# A minibinder against an EthD domain-containing protein

A lysine at the end of a helix is the landmark of this site on a bacterial EthD domain-containing protein, offering a binder both a charged tip and a long, greasy stem. Around it lie more lysines, methionines and a hydrophobic stretch of sheet, which an 87-residue minibinder covers with its second and third helices.

Target sequence: MYKLIAIYKIPNDIDAFEKHYNEVHGPLAAKVPGLVELRVNKIQGTPAGASNLHIIAEMVFKNKDDFKVAMKSEENAAAGKDLMSFAKDIVSIHFAEEVVTKPL

Starting binder: MSGIEKVIEFIKEKAAELNPNSPLASFFRLLIMILEFIVKDVIEDGAGEGERGKEDREVLEFSEKALKVFDPNDETVKEIVKFARSQ

Predicted structure:
């Protein structure tokens, strides 16, 4: 599996952020070609003290080739544009390959 | 330096001239990340000269489309699109 991982810090207005995320950004991200799954992890805490993170989102793709096609899509560009409109100060983007999988 | 590598460097130069907190500068950094990943991946996959030429053309076309999706009327966007077309 190949992934785009978006890590969000705690926004100034959580309700406004979540409303936009669920109503606007999520639907745009869902249009990206080859997307197998969108995983949204709402951070509940951290052992090392207070977490400054709110959400870790994962856009999951079958493989690197499908990921490259997705990254070159207009749908991804539109999602990126929306991302910069509401989350530019709190988001970081990471590309990741899943190297260990233990299905249950 | 390839045409796509020249375009990446041009985008970096333009991003450095902007307010680093602007949505446009942030979008340029995201675009750079995608382009650098794709260029690195093409080299590591050992693609032949012909396939690399096709990939470079597709990546340049993507770069133009992405910039126009963000703001086709922005003067900095227009400069980058013009530069990319000359490559």
């Amino acid at each position: 599996m190949y992934k785009l991982i978006a890590i969000y810090k705690i926004p100034n207005d959580i309700d406004a952020f979540e409303k936009h995320y669920n109503e606007v950004h999520g639907p745009l991200a869902a249009k990206v070609p080859g997307l197998v799954e969108l995983r949204v992890n709402k951070i509940q805490g951290t052992p090392a003290g207070a977490s400054n993170l709110h959400i870790i989102a994962e856009m999951v793709f079958k493989n690197k080739d499908d990921f490259k096609v997705a990254m070159k899509s207009e749908e991804n560009a539109a999602a990126g544009k929306d991302l910069m409109s509401f989350a530019k100060d709190i988001v970081s983007i990471h590309f990741a390959e899943e190297v260990v999988t233990k299905p249950l | 330096m390839s045409g796509i590598e020249k375009v990446i460097e041009f985008i970096k130069e333009k991003a450095a001239e902007l307010n680093p907190n602007s949505p446009l500068a942030s979008f340029f950094r995201l675009l750079i990340m995608i382009l650098e990943f794709i260029v690195k991946d093409v080299i590591e996959d050992g693609a032949g000269e012909g396939e690399r030429g096709k990939e470079d053309r597709e990546v340049l076309e993507f770069s133009e489309k992405a910039l126009k999706v963000f703001d086709p009327n922005d003067e900095t966007v227009k400069e980058i699109v013009k530069f990319a077309r000359s490559q």

All structures and outcomes here are computed predictions, plausible but not verified by measurement. Each round mutates the reference, meaning the best design so far, and is judged against it.

## Around the target's K72 and K88

In round 1, E58D is predicted to leave the binder holding the target about as tightly as the starting design does. The glutamate, on binder helix 3, only grazes the target's K72, the landmark lysine, and the shorter aspartate makes no lasting contact. There seems to be little to lose here, and the start remains the reference.

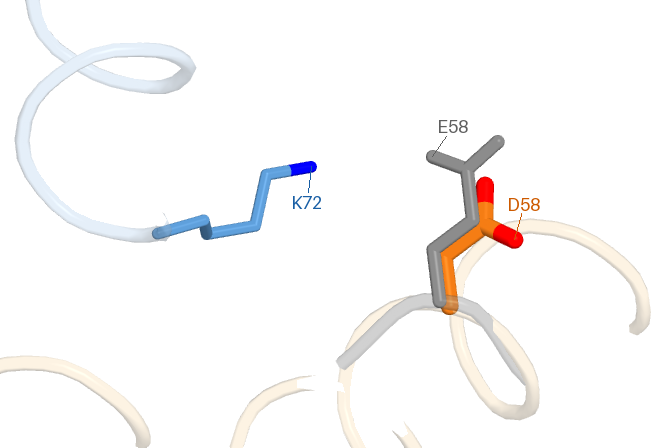
E58D beside the target's K72, with the old side chain in gray, the new one in orange and target residues in blue. Only one of the repeated predictions is pictured each time, with dashes for its possible hydrogen bonds; some don't hold up in repeat predictions, and the text doesn't count them.

Introduced into the reference in round 2, E58K+F62R produces a predicted loss in binding. The binder's F62 lies against the target's M71 and K72, whereas arginine keeps only K72, and the new K58 finds no steady partner. Elsewhere, binder V69 gains target E74 and binder F27 loses target M84. Giving up an aromatic ring and adding positive charge near a lysine could both hurt, but the round cannot separate the mutations.

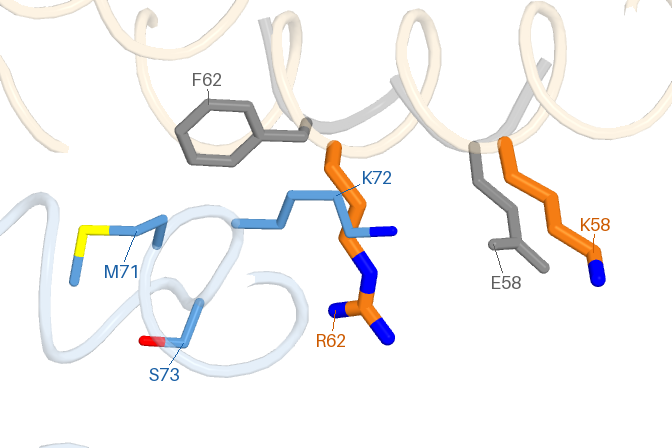
F62R and E58K with the target's M71, K72 and S73.

In terms of modelled binding, N21Y in round 3 is neither a gain nor a loss. This binder loop residue hydrogen-bonds to the target's K88 through its backbone, and tyrosine does the same. A main-chain bond can survive a change of side chain, which probably explains the tie. N21 stays.

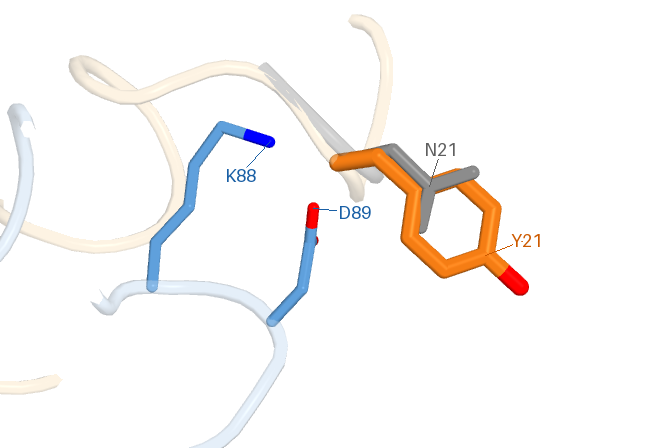
N21Y near the target's K88 and D89.

Round 4 tries I38K, which the model finds strongly unfavorable. The isoleucine, on binder helix 2, rests against the target's K72. With lysine there, the binder cannot be placed on the target with confidence, so there are no new contacts to read. The likely trouble is a positive charge replacing a hydrophobic side chain right beside a target lysine.

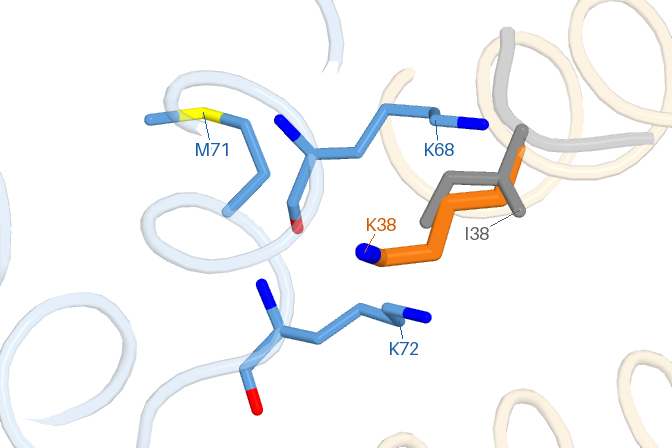
I38K laid onto the earlier design's pose, with the target's K68, M71 and K72.

## The patch around the target's G80, K81 and M84

In round 5, D45E+F70A is expected to leave the binder gripping the target more tightly, and the pair becomes the new reference. On binder helix 3, alanine gives up the ring's contact with the target's K81 but keeps the backbone hydrogen bond to it. On helix 2, D45 brushes target K68, while the longer E45 brushes K64 as well. Binder F27 also loses target M84. These contacts do not readily explain a gain, and neither mutation can take the credit alone.

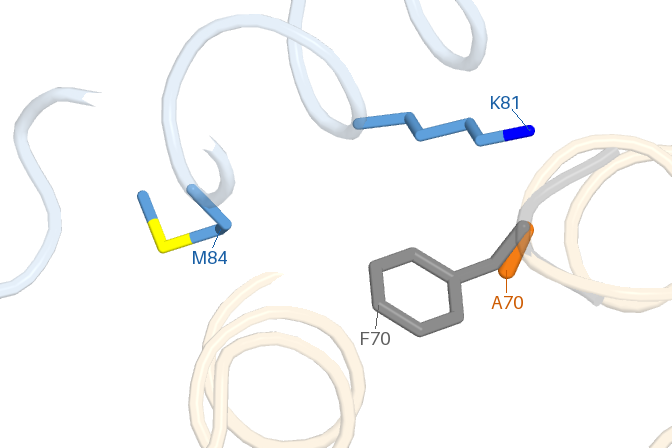
F70A with the target's K81 and M84.

Carrying F27S in round 6, the binder is predicted to bind worse than the reference. The ring of F27, on helix 2, covers the target's G80 and K81, whereas serine merely skims target M84. A glycine leaves a hollow on a helix surface, and serine is presumably too small and polar to fill it. A new salt bridge between binder K65 and target E74 does not make up the difference.

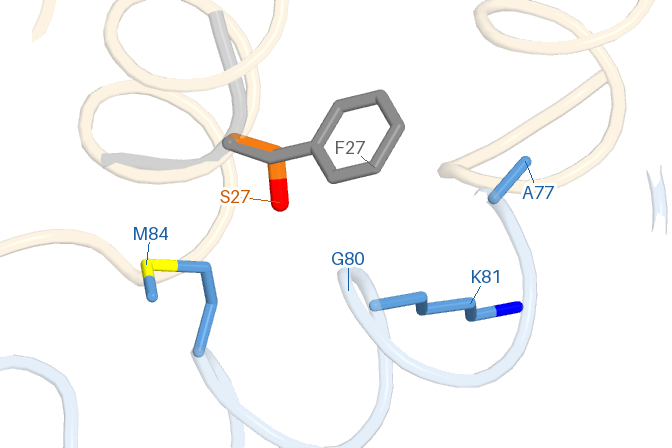
F27S with the target's A77, G80, K81 and M84.

With L30R+F62M in round 7, the modelled binder holds the target more loosely. L30, on helix 2, touches the target's G80 and I93; arginine keeps G80 and hydrogen-bonds to target N76, but leaves I93. Methionine at binder position 62 keeps target K72 and loses M71, as arginine does there. Binder E45 gains a salt bridge to target K68. The new polar contacts apparently fail to repay the lost hydrophobic ones, though either mutation could be responsible.

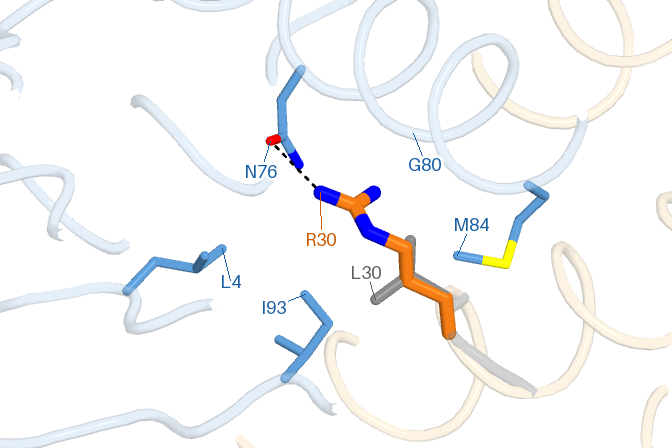
L30R among the target's L4, N76, G80, M84 and I93.

Placed in the reference in round 8, A70G produces a loss in computed binding. The backbone hydrogen bond to the target's K81 survives, but further along helix 3, binder F62 comes off target M71. Since both phenylalanine and alanine are workable at position 70, the likelier problem is the flexibility of glycine, which may loosen this end of the helix.

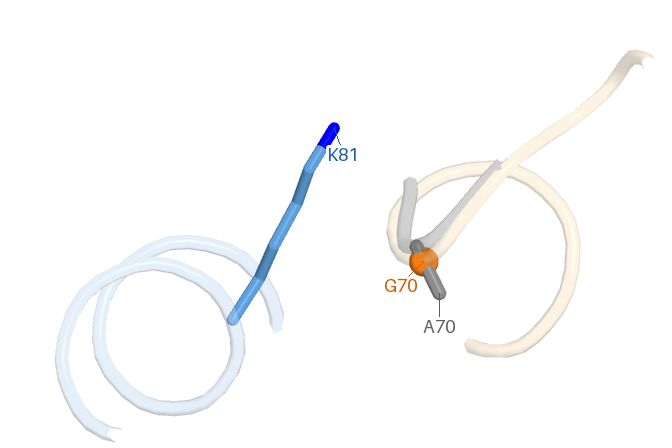
A70G beside the target's K81.

For predicted binding, P23Y+F27W in round 9 is a step backward. At the start of binder helix 2, tyrosine trades proline's contact with the target's K88 for K81 and M84, while tryptophan shifts from target G80 and K81 to K81 and M84. Binder S26 picks up K88, but on helix 3, V69 loses target A78 and A70 loses its hydrogen bond to K81. The larger rings may crowd the same patch and nudge the neighboring helix away.

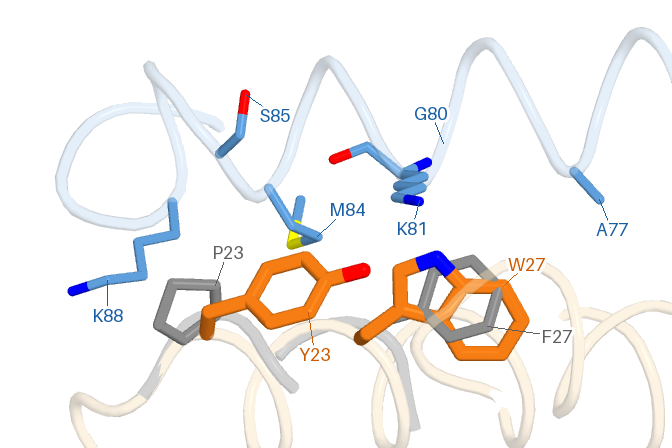
F27W and P23Y with the target's A77, G80, K81, M84, S85 and K88.

## The aromatic cluster and its lysine rim

F37D+D41Y, in round 10, is computed to be highly unfavorable. In the reference, F37 on binder helix 2 nestles among the target's Y2, F67 and F95, and D41, a turn along, forms salt bridges with target K64 and K68. The variant yields no reliable arrangement of the complex. It offers a charge to the aromatic cluster and a ring to the lysines, so both halves look mismatched, although their separate costs are unknown.

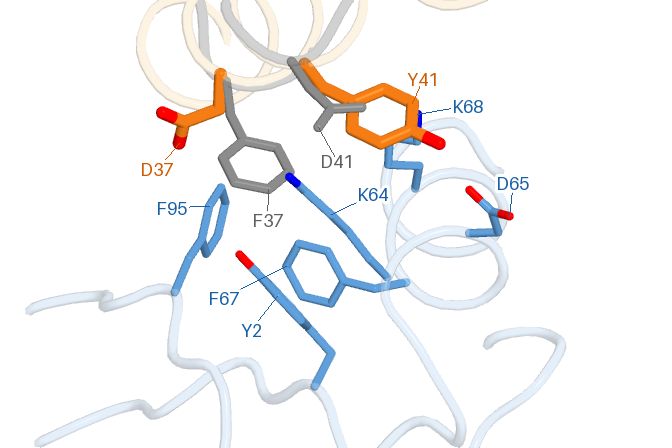
F37D and D41Y laid onto the earlier design's pose, with the target's Y2, K64, D65, F67, K68 and F95.

## From the target's E74 to its K88 loop

V69I, in round 11, probably leaves the binder more tightly bound, according to the model, and is carried forward. Valine, on binder helix 3, sits on the target's A77 and A78 and hydrogen-bonds through its backbone to K81. Isoleucine keeps all of this and also reaches target E74. One extra carbon seems to extend the fit over this shallow, alanine-lined surface without disturbing it.

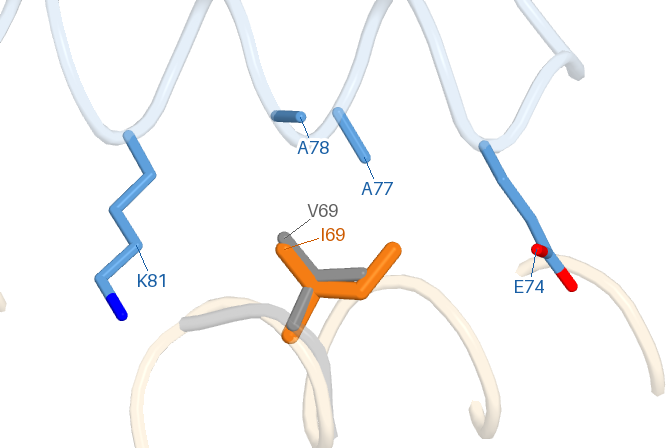
V69I with the target's E74, A77, A78 and K81.

With E45V+A66G in round 12, the binder is expected to bind far worse than the new reference. Valine loses the glutamate's faint contact with the target's K68, and glycine grazes target A77 just as alanine does. Such small changes do not explain so large a drop. Glycine within helix 3 and a branched valine near the end of helix 2 could both weaken the binder's own structure, but that is an inference.

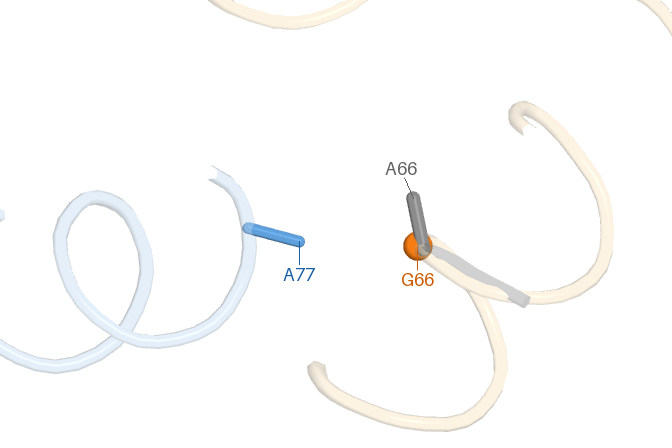
A66G opposite the target's A77.

As for S22W in round 13, the prediction is looser binding. Serine, in the binder loop before helix 2, hardly meets the target's K88, and tryptophan does no more, so the contacts offer no explanation. Serine often caps the start of a helix, and a bulky ring may serve that turn less well.

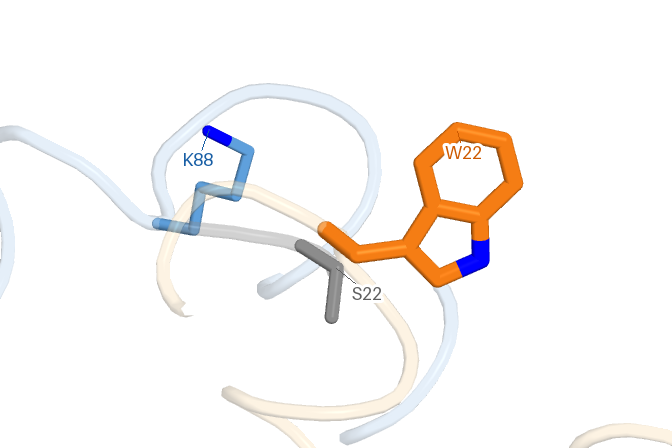
S22W near the target's K88.

Added to the reference in round 14, P23F+A66M lowers predicted binding. The binder's P23 now lies against the target's M84 and K88; phenylalanine leaves K88 and spreads over K81, M84 and S85. Methionine makes fuller contact with target A77 than alanine does. Meanwhile binder K65 loses target E74, and binder I69 gains packing against K81 but loses A78. As in round 9, added bulk seems to buy local contact at the cost of how helix 3 is seated.

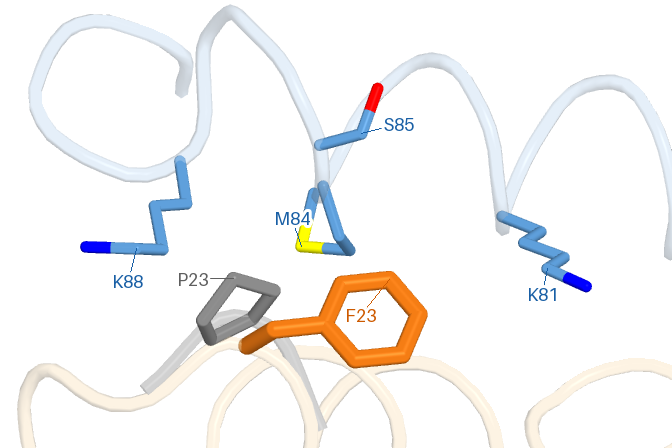
P23F with the target's K81, M84, S85 and K88.

## The lysine ridge and the neighboring E74

In computed binding, V59L in round 15 is a large improvement, and it becomes the reference. Valine, on binder helix 3, scarcely reaches the target's K72, while the longer leucine settles against it. Helix 2 gains too: binder L30 meets target M84, I38 meets target K68, and E45 forms a salt bridge with target K64. Leucine suits the lysine's hydrocarbon stem and favors a helix more than valine does, and either property might help seat the whole face.

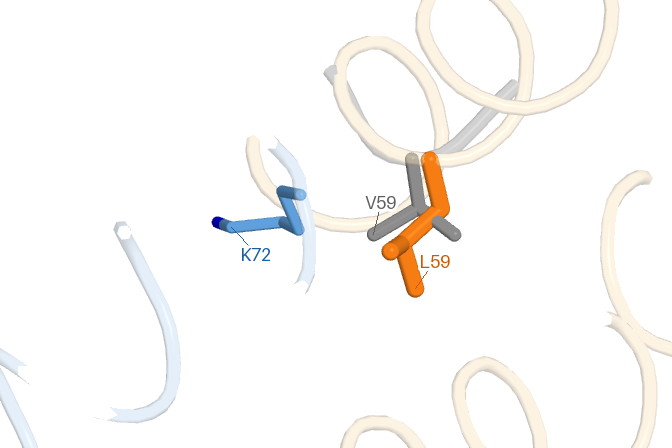
V59L beside the target's K72.

Round 16 tries E45K, with essentially no predicted effect. The binder loses its salt bridge to the target's K64 and puts a positive charge near target K68, while binder F37 gains contact with K64. One might expect a penalty, but charges at the rim are probably well screened by water. The tie also hints that glycine is the larger problem in round 12, though valine is never tested alone. E45 stays.

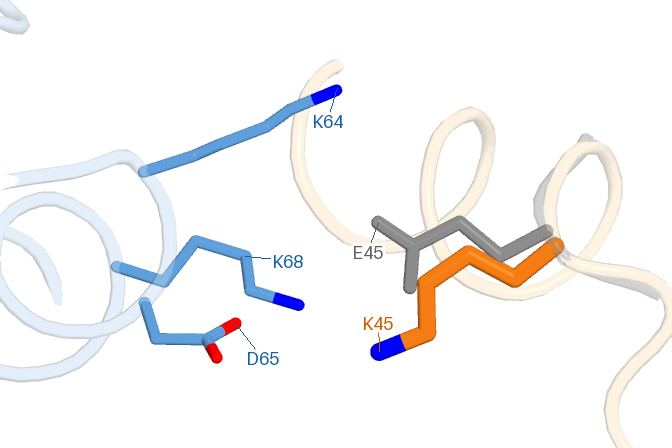
E45K with the target's K64, D65 and K68.

S22R+K65E, in round 17, is expected to leave binding about as tight as before. Arginine in the binder loop only brushes the target's K88, as serine does. Binder K65, on helix 3, lies against target E74 and forms a salt bridge with it, which glutamate replaces with neighboring negative charges. Unless the mutations offset each other, this ion pair matters little, and losing serine is not by itself what hurts in round 13. The reference is unchanged.

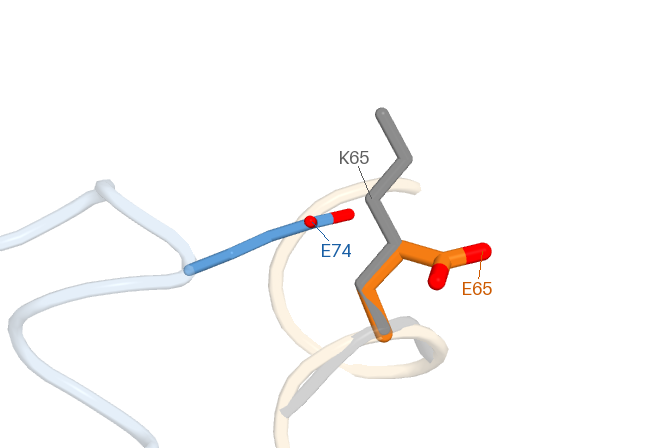
K65E beside the target's E74.

Carrying I69K in round 18, the binder is modelled as binding worse than the reference. Lysine retains the target's A77 and A78 and the backbone bond to K81, but loses contact with E74 despite its opposite charge. Further off, binder P23 and L30 leave target M84, L30 gains target G80, and binder E45 loses its bridge to K64 and ends up near the target's acidic D65. Taken with valine and isoleucine, this suggests that position 69 prefers a compact hydrophobic side chain.

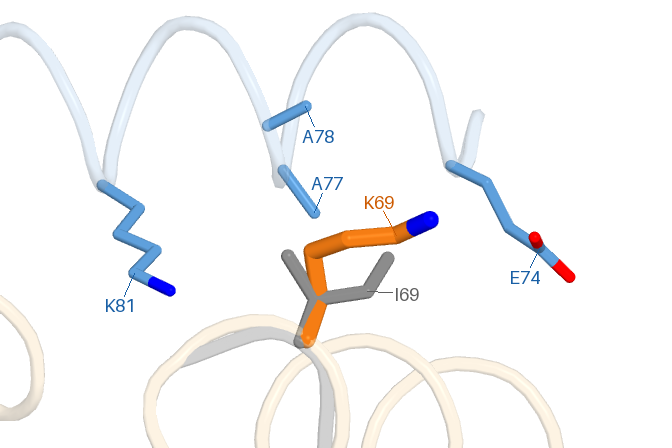
I69K with the target's E74, A77, A78 and K81.

## The whole interface

The best design is the reference from round 15, which carries D45E+V59L+V69I+F70A. It is predicted to bind far better than the start, with a confidently modelled interface.

Final binder: MSGIEKVIEFIKEKAAELNPNSPLASFFRLLIMILEFIVKDVIEEGAGEGERGKEDRELLEFSEKALKIADPNDETVKEIVKFARSQ

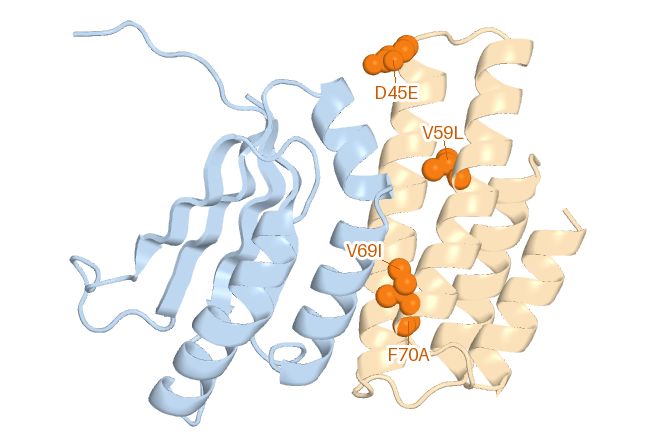
The whole final complex, with the target in pale blue, the binder in pale orange and the side chains that differ from the start as orange spheres.

The predictions favor a hydrophobic stripe along binder helix 2: F27 over the target's G80 and K81, L30 on M84 and I93, F37 in the aromatic cluster, and I38 against K68 and K72. Binder D41 supplies an acid for target K64 and K68. The evidence for L30, F37 and D41 comes from paired mutations, and binder M33 and I34 complete the stripe but go untested.

On helix 3, the clearest preferences are for medium-sized aliphatic side chains: leucine at 59 against the target's K72, and isoleucine at 69 over its E74, A77 and A78. Phenylalanine at 62 and alanine at 66 and 70 are worth keeping. Binder positions 21, 45, 58 and 65 each tolerate at least one substitution, in some cases even at the cost of a salt bridge.

The predictions disfavor charges in the hydrophobic positions, glycine in helix 3, serine at 27, and extra aromatic bulk around the start of helix 2. For all its lysines, this target appears chiefly to want well-fitted nonpolar side chains presented on firm helices.